A phenylalanine lay among the strands of our target, an archaeal SCP2 domain-containing protein, in a patch of valines and isoleucines. Facing it was a three-helix minibinder of 69 residues.

The target: MKIQPYIEKLKESEEYKDFKSKYPKAFLAAGFFVLDLEGGVNIHQIDFYMPAEKKIAAFSLDGEVKVKILETLNEKIPEPLDMDTNTDLDALSGILTDEMKNRGISESIRKIIAVIQNIDGKRIWNLNCILTGMEILKSHIEDDSQTVLKIEKSSILDIMKKMPAQPQMMKAQANSKEDIKGELDKLDKIEEEIEKAKGKLKEELVEKKSRK

The starting binder: MKKTLKELKAELAETFMIVGTEAAQDGDNILLVEAIYVQLSLLSEPAKKFGEKVVAIHKKRVKEAAARQ

The predicted pose of the binder on its target:
């Protein structure tokens, strides 16, 4: 999957041309991508910083080009970004898989949430990957060298215990009690199956240790 | 195609809620949190309301970090 066709799609769109006409000082600040390695939904988004307005213009590039203008979350001004990256989207999983191998991380990558931005003059990929085994891998990759600067794992189950308003969101979205119950039952069942699989793998590890 | 578009969008919303919460609690990259908020806002009104809480957590975390300095 390549970035440049999406850049061309953006630049040719009437939505972008109207935006640049109204906000000529706006500059490209970040790319946001979702790569579903299991054939699900991919997302391609490019963000512009609007310095006069102190706002972000987020361009969705999947389907018709659309823009949403948002307040910034931080006073810090992002650096202008050049999207002629050295690393293609298709290369991200390979770079991470190789580094995971070197660190003895055996899980597989299911999804990659990728942000590319310029930090102190360097293009840095901020990656959050959904792994098998209910884990997230967080990594930073320097674009020019393709060097993995940082890699760490965290538990999805631990994150879910800390999630705000999950019951509130279900109440606000669900128009019926049965919809809410159905979603909760799904989550409980997934957790049960995961704990079962973890227990079975632990038993297999104990058996293999006893033989050696 | 084994999953419907509705099912795929629900999985994506769950992914964003999980990753967004972790990012916000860590005081992580502001552009990641903003991008997740945008995506949640596009999915549904309840997902947008969750995204607002993620943004609030991030703002609190950044404010706490600034107060230590």
């Amino acid at each position: 999957m390549k970035i440049q066709p999406y850049i061309e799609k953006l630049k040719e769109s009437e939505e972008y041309k109207d935006f640049k006409s109204k906000y000529p000082k706006a500059f490209l600040a970040a790319g946001f991508f979702v790569l579903d390695l299991e054939g699900g939904v991919n997302i391609h988004q490019i963000d512009f910083y609007m310095p006069a307005e102190k706002k972000i213009a987020a361009f969705s590039l999947d389907g018709e080009v659309k823009v949403k203008i948002l307040e910034t979350l931080n006073e810090k001004i992002p650096e202008p970004l050049d999207m002629d990256t050295n690393t293609d989207l298709d290369a991200l999983s390979g770079i991470l898989t190789d580094e995971m191998k070197n660190r003895g991380i055996s899980e597989s990558i299911r999804k990659i949430i990728a942000v590319i931005q310029n930090i102190d003059g360097k293009r840095i990929w901020n990656l959050n990957c959904i792994l098998t085994g209910m884990e997230i891998l967080k990594s930073h990759i320097e674009d020019d060298s393709q060097t993995v600067l940082k890699i760490e794992k965290s538990s999805i189950l631990d994150i879910m215990k800390k999630m705000p308003a999950q019951p509130q969101m279900m109440k606000a979205q669900a128009n019926s009690k049965e919809d809410i119950k159905g979603e909760l039952d799904k989550l409980d069942k997934i957790e049960e199956e995961i704990e079962k699989a973890k227990g079975k793998l632990k038993e297999e590890l104990v058996e293999k240790k006893s033989r050696k | 195609m084994k999953k419907t578009l509705k099912e795929l969008k629900a999985e994506l919303a769950e992914t964003f809620m999980i990753v967004g919460t972790e990012a916000a609690q860590d005081g992580d990259n502001i552009l990641l949190v903003e991008a997740i908020y945008v995506q949640l806002s596009l999915l549904s009104e309840p997902a947008k309301k969750f995204g607002e809480k993620v943004v609030a957590i991030h703002k609190k975390r950044v404010k706490e970090a600034a107060a230590r300095q």

Every structure and every shift in binding here was computed, and none was measured.

## Positions 12 and 16

We began in the binder's first helix, with leucine 12 to phenylalanine and phenylalanine 16 to glutamine. Leu12 had rested on target Val41 and Ile43, and Phe16 on target Phe32, Val34, Ile43 and Ile113. Predicted affinity stood far below that of the start, which remained our working design. No reliable pose emerged. Crowding at 12 or a buried polar amide at 16 could have been responsible.

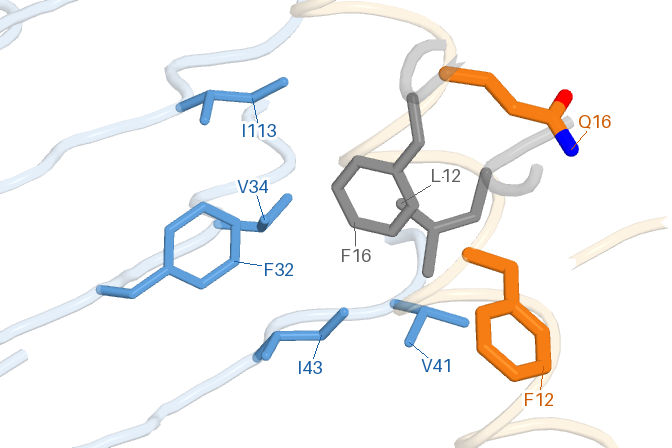
Leucine 12 to phenylalanine and phenylalanine 16 to glutamine on the earlier pose, with old side chains gray, new ones orange, and target residues, including Phe32 and Ile43, blue. Dashes in these pictures mark polar contacts in a single prediction; only those that persist from model to model count as bonds in the text.

## Positions 32 and 34

In the second helix came leucine 32 to valine and glutamate 34 to leucine. Leu32 had touched target Val115, while Glu34 lay against target Leu73 and hydrogen-bonded to its backbone. Applied to the working design, the pair strongly disfavored predicted binding. The binder could not be placed with confidence, perhaps because valine reached less far or because leucine's side chain could not hydrogen-bond.

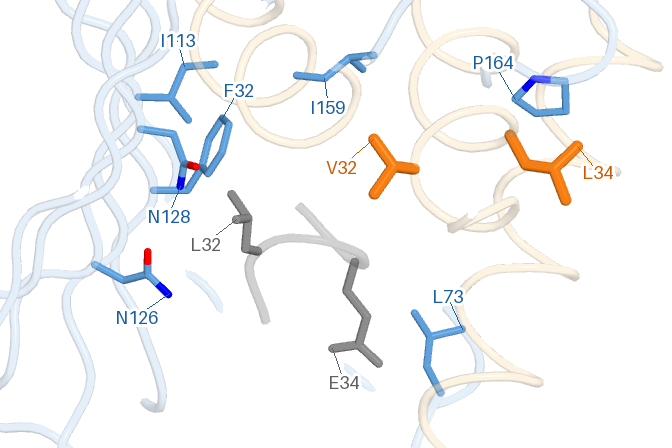
Leucine 32 to valine and glutamate 34 to leucine on the earlier pose, with target Phe32 and Leu73.

## Position 10

Alanine 10 to glutamate altered a first-helix residue with no steady target contact. The modelled affinity exceeded that of the working design, and the change was kept. Glutamate made no lasting contact either, but the binder shifted, bringing its Thr15 onto target Ile113 and its Leu31 onto target Pro78 while other contacts lapsed. These exchanges offered no clear explanation.

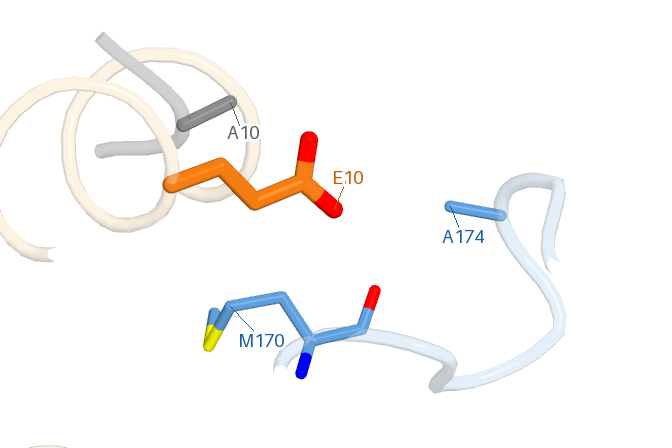
Alanine 10 to glutamate, with target Met170 and Ala174.

## Position 34

Next was glutamate 34 to serine. The glutamate now touched target Ile56 and Thr72, and hydrogen-bonded to Asn74 and the Leu73 backbone. Computed affinity stood about level with that of the working design, which stayed as it was. Serine only grazed target Ile56, Leu70 and Leu73, suggesting that those hydrogen bonds had brought little net benefit.

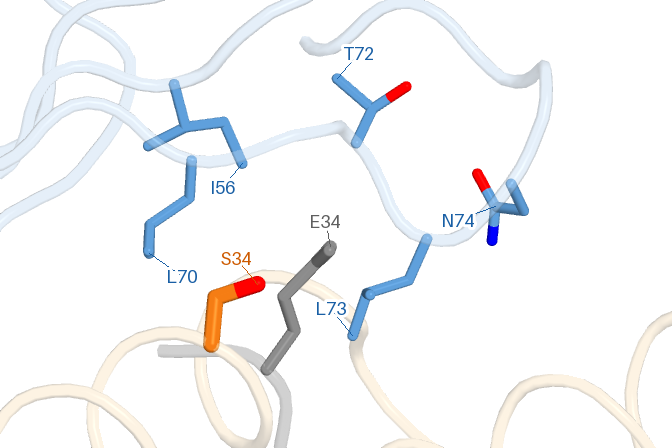
Glutamate 34 to serine, with target Ile56, Leu73 and Asn74.

## Position 39

Glutamine 39 to tryptophan replaced a second-helix residue that lay on target Phe32 and hydrogen-bonded to target Gln45. The change heavily disfavored predicted binding. Tryptophan kept both contacts and added target Ile43, so the contacts alone did not explain the loss. The pose moved, possibly because the large ring fitted awkwardly.

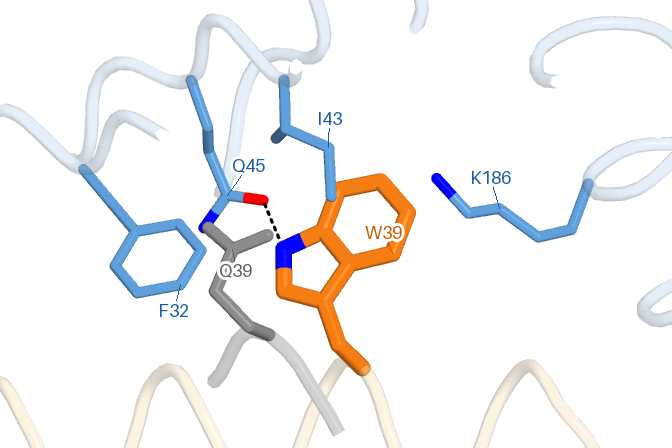
Glutamine 39 to tryptophan, with target Phe32, Ile43 and Gln45.

## Position 12

Leucine 12 to tryptophan enlarged the side chain resting on target Val41 and Ile43. The expected affinity trailed far behind that of the working design. Tryptophan met target Val34, Ile43 and Lys111, but both it and binder Leu8 lost Val41. This edge of the patch probably suited a compact aliphatic group, consistent with the earlier design carrying phenylalanine here.

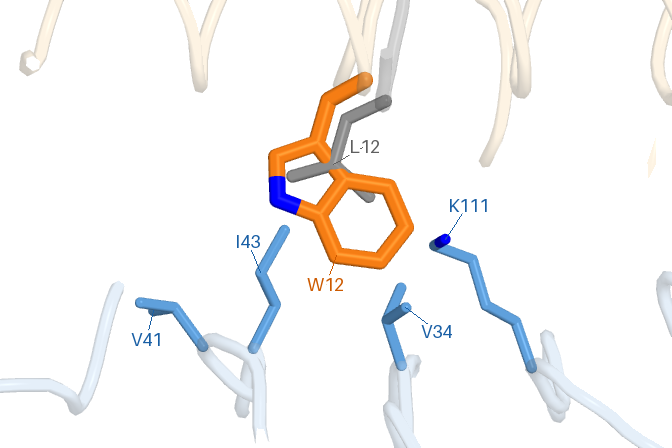
Leucine 12 to tryptophan, with target Val34, Val41, Ile43 and Lys111.

## Position 46

In the third helix, proline 46 to alanine removed a ring that leaned on target Met169. Predicted affinity stood below that of the working design. Alanine merely brushed target Pro167 and Met169, and the pose shifted. Proline may have supplied both a nonpolar surface and useful backbone rigidity.

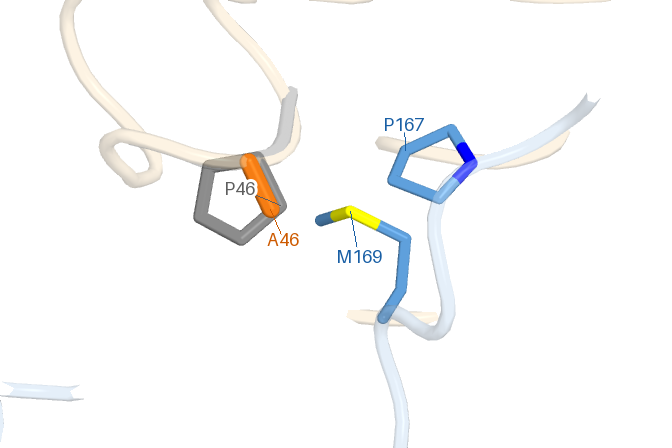
Proline 46 to alanine, with the old binder overlaid on the new pose, beside target Pro167 and Met169.

## Position 6

Lysine 6 to serine changed another first-helix residue without a steady partner on the target. Applied to the working design, it disfavored modelled binding. Serine found no partner either, and the shifted binder lost contacts including that of its Pro46 with target Met169. The cause was unclear, though serine's weaker preference for helices might have mattered.

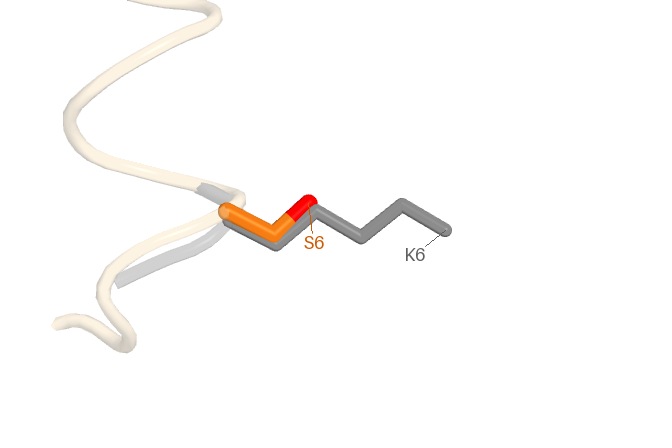
Lysine 6 to serine, with the old binder overlaid on the new pose and no target residue near enough to draw.

## Positions 19 and 50

This design combined valine 19 to asparagine with phenylalanine 50 to threonine. Val19, in the first helix, had touched target Asn128; Phe50, in the third, had covered target Met163, Pro164 and Gln166. The computed affinity fell far short of the working design's. The binder sat differently, with Asn19 against target Ile56 and bonded to the Glu71 backbone, and Thr50 on target Met134 and Ile156. Losing either hydrophobic group, or both, may have undone the original arrangement.

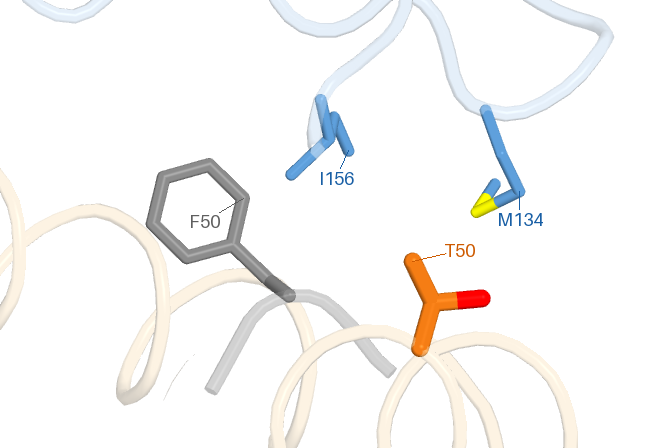
Phenylalanine 50 to threonine, with the old binder overlaid on the new pose, beside target Met134 and Ile156.

## Positions 37 and 46

Tyrosine 37 to lysine, in the second helix, came with proline 46 to alanine. The old residues had touched target Leu73 and Met169, respectively. Predicted affinity stood below that of the working design. Lysine scarcely reached target Leu70, and alanine settled on target Met170. Since the alanine alone had already been unfavorable, lysine's share remained uncertain.

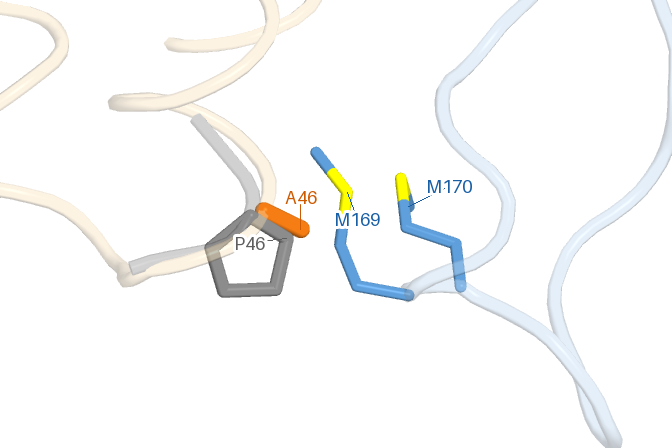
Proline 46 to alanine, with the old binder overlaid on the new pose, beside target Met169 and Met170.

## Position 31

Leucine 31 to aspartate replaced a second-helix residue that touched target Pro78 and hydrogen-bonded through its own backbone to target Gln117. The change disfavored computed binding. Aspartate lay against Gln117 and formed a salt bridge with target Lys76, which probably did not repay the lost packing and the cost of stripping water from a charge.

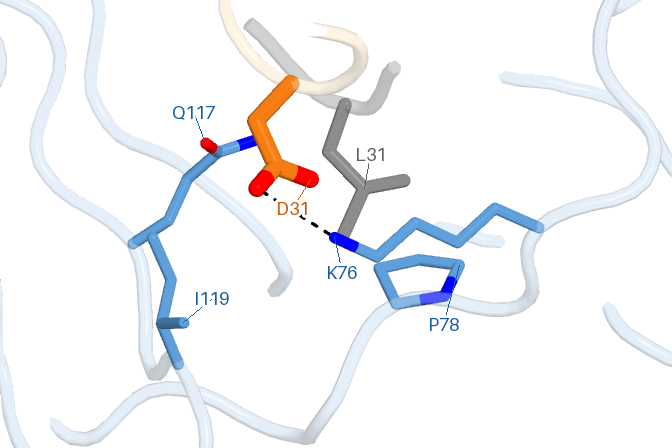
Leucine 31 to aspartate, with target Lys76, Pro78 and Gln117.

## Position 30

Next door, isoleucine 30 to alanine trimmed a side chain lying against Asn74 and Lys76 in a target loop. The predicted affinity exceeded that of the working design, so Ala30 joined Glu10. Alanine kept the Asn74 contact, while binder Val33 reached target Leu73 and binder Glu11 reached target Lys111. Less bulk may have let the helices settle more comfortably.

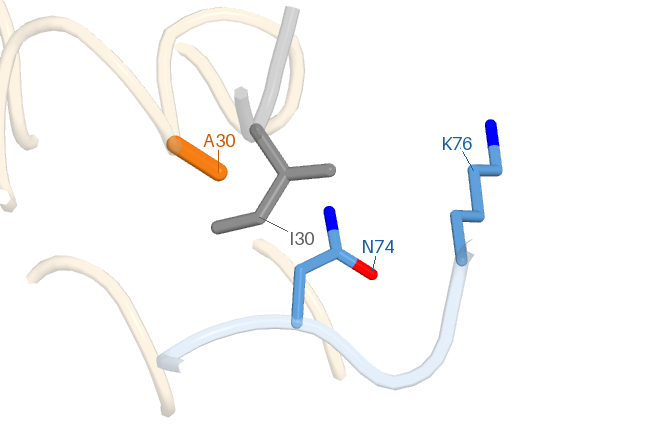
Isoleucine 30 to alanine, with target Asn74 and Lys76.

## Positions 16 and 34

Phenylalanine 16 to leucine was paired with glutamate 34 to serine. Phe16 had contacted target Phe32, Val34, Ile43 and Ile113, and Glu34 target Leu73. Modelled affinity stood above that of the working design, and both changes were carried forward. Leucine lightly touched the first three of those partners, serine stayed on Leu73, and binder Thr15 gained target Lys111. A smaller, still nonpolar residue at 16 may have eased the fit. However, serine had been neutral only in an earlier background, so neither change could take sole credit.

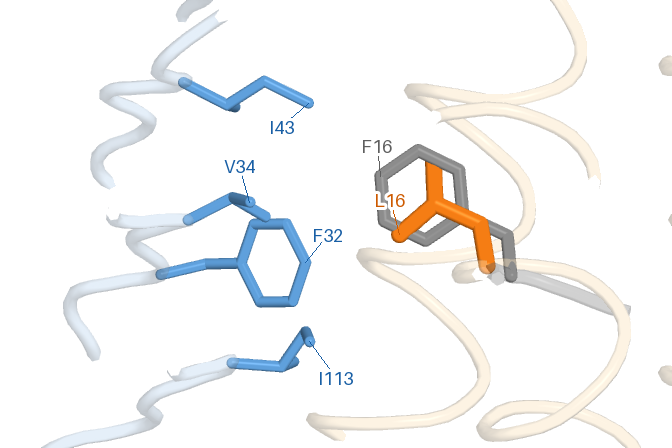
Phenylalanine 16 to leucine, with target Phe32, Val34, Ile43 and Ile113.

## Position 17

Methionine 17 to arginine changed a first-helix residue resting on target Met169. Applied to the working design, it strongly disfavored predicted binding. There was no trustworthy pose to inspect, but a long, charged side chain was plausibly a poor substitute in a nonpolar contact.

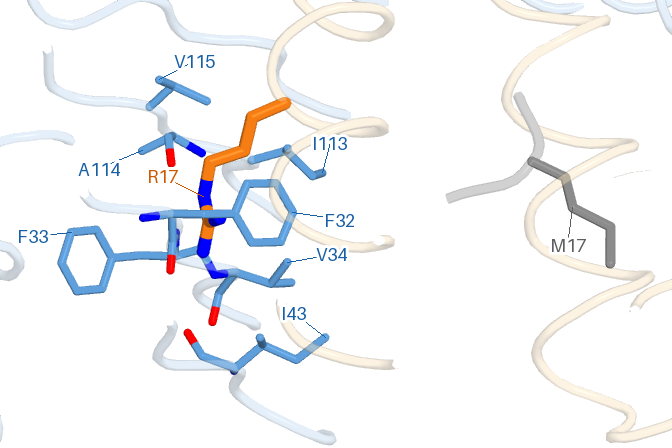
Methionine 17 to arginine on the earlier pose, with target Phe32, Ile43 and Ile113.

## Position 21

Threonine 21 to phenylalanine enlarged a first-helix residue touching target Ile159, Lys162 and Met163. The expected affinity roughly equalled that of the working design, and threonine stayed. The ring kept those partners and added target Pro164, but binder Glu22 lost its salt bridges to target Lys138 and Lys162. Gain and loss may have cancelled.

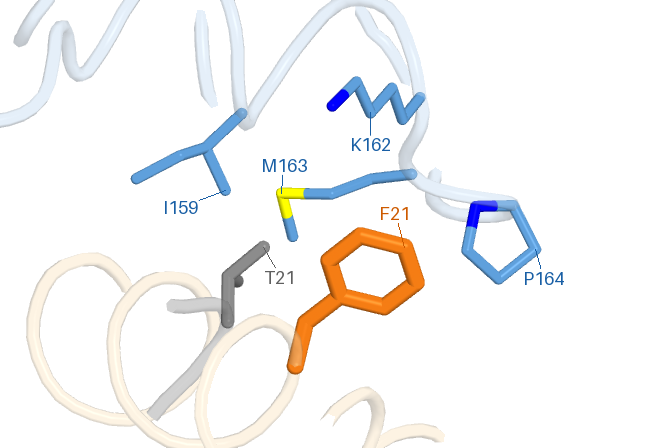
Threonine 21 to phenylalanine, with target Ile159, Lys162, Met163 and Pro164.

## What the predictions favored

The best design carried alanine 10 to glutamate, phenylalanine 16 to leucine, isoleucine 30 to alanine and glutamate 34 to serine. Its predicted binding was far better than the start's, with a confidently modelled interface.

Its sequence: MKKTLKELKEELAETLMIVGTEAAQDGDNALLVSAIYVQLSLLSEPAKKFGEKVVAIHKKRVKEAAARQ

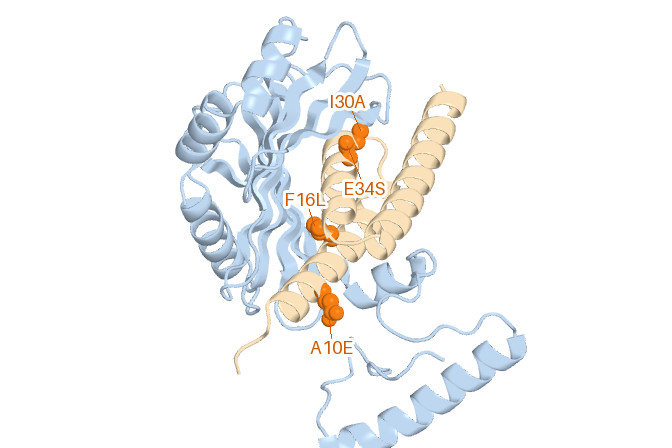
The final complex, with the target pale blue, the binder pale orange and side chains differing from the start as orange spheres.

So what did this target want? On the strands around target Phe32 and Ile43, the predictions favored moderately sized nonpolar side chains, with binder leucines at 12, 16 and 32, alongside Gln39 hydrogen-bonding to target Gln45. Against the target loop from Met163 to Met169, they favored keeping binder Met17, Pro46 and Phe50. The evidence for 16, 32 and 50, as for Val19, came only from paired changes.

Near target Leu73 and Asn74, small residues sufficed at binder positions 30 and 34, while 31 did better as leucine than aspartate. Binder Glu22, never itself changed, paired with two target lysines, and binder Lys6 and Glu10 were preferred despite lacking steady contacts. The predictions argued against tryptophan at 12 or 39 and against trading nonpolar contacts for charged or polar groups, even when a new salt bridge appeared.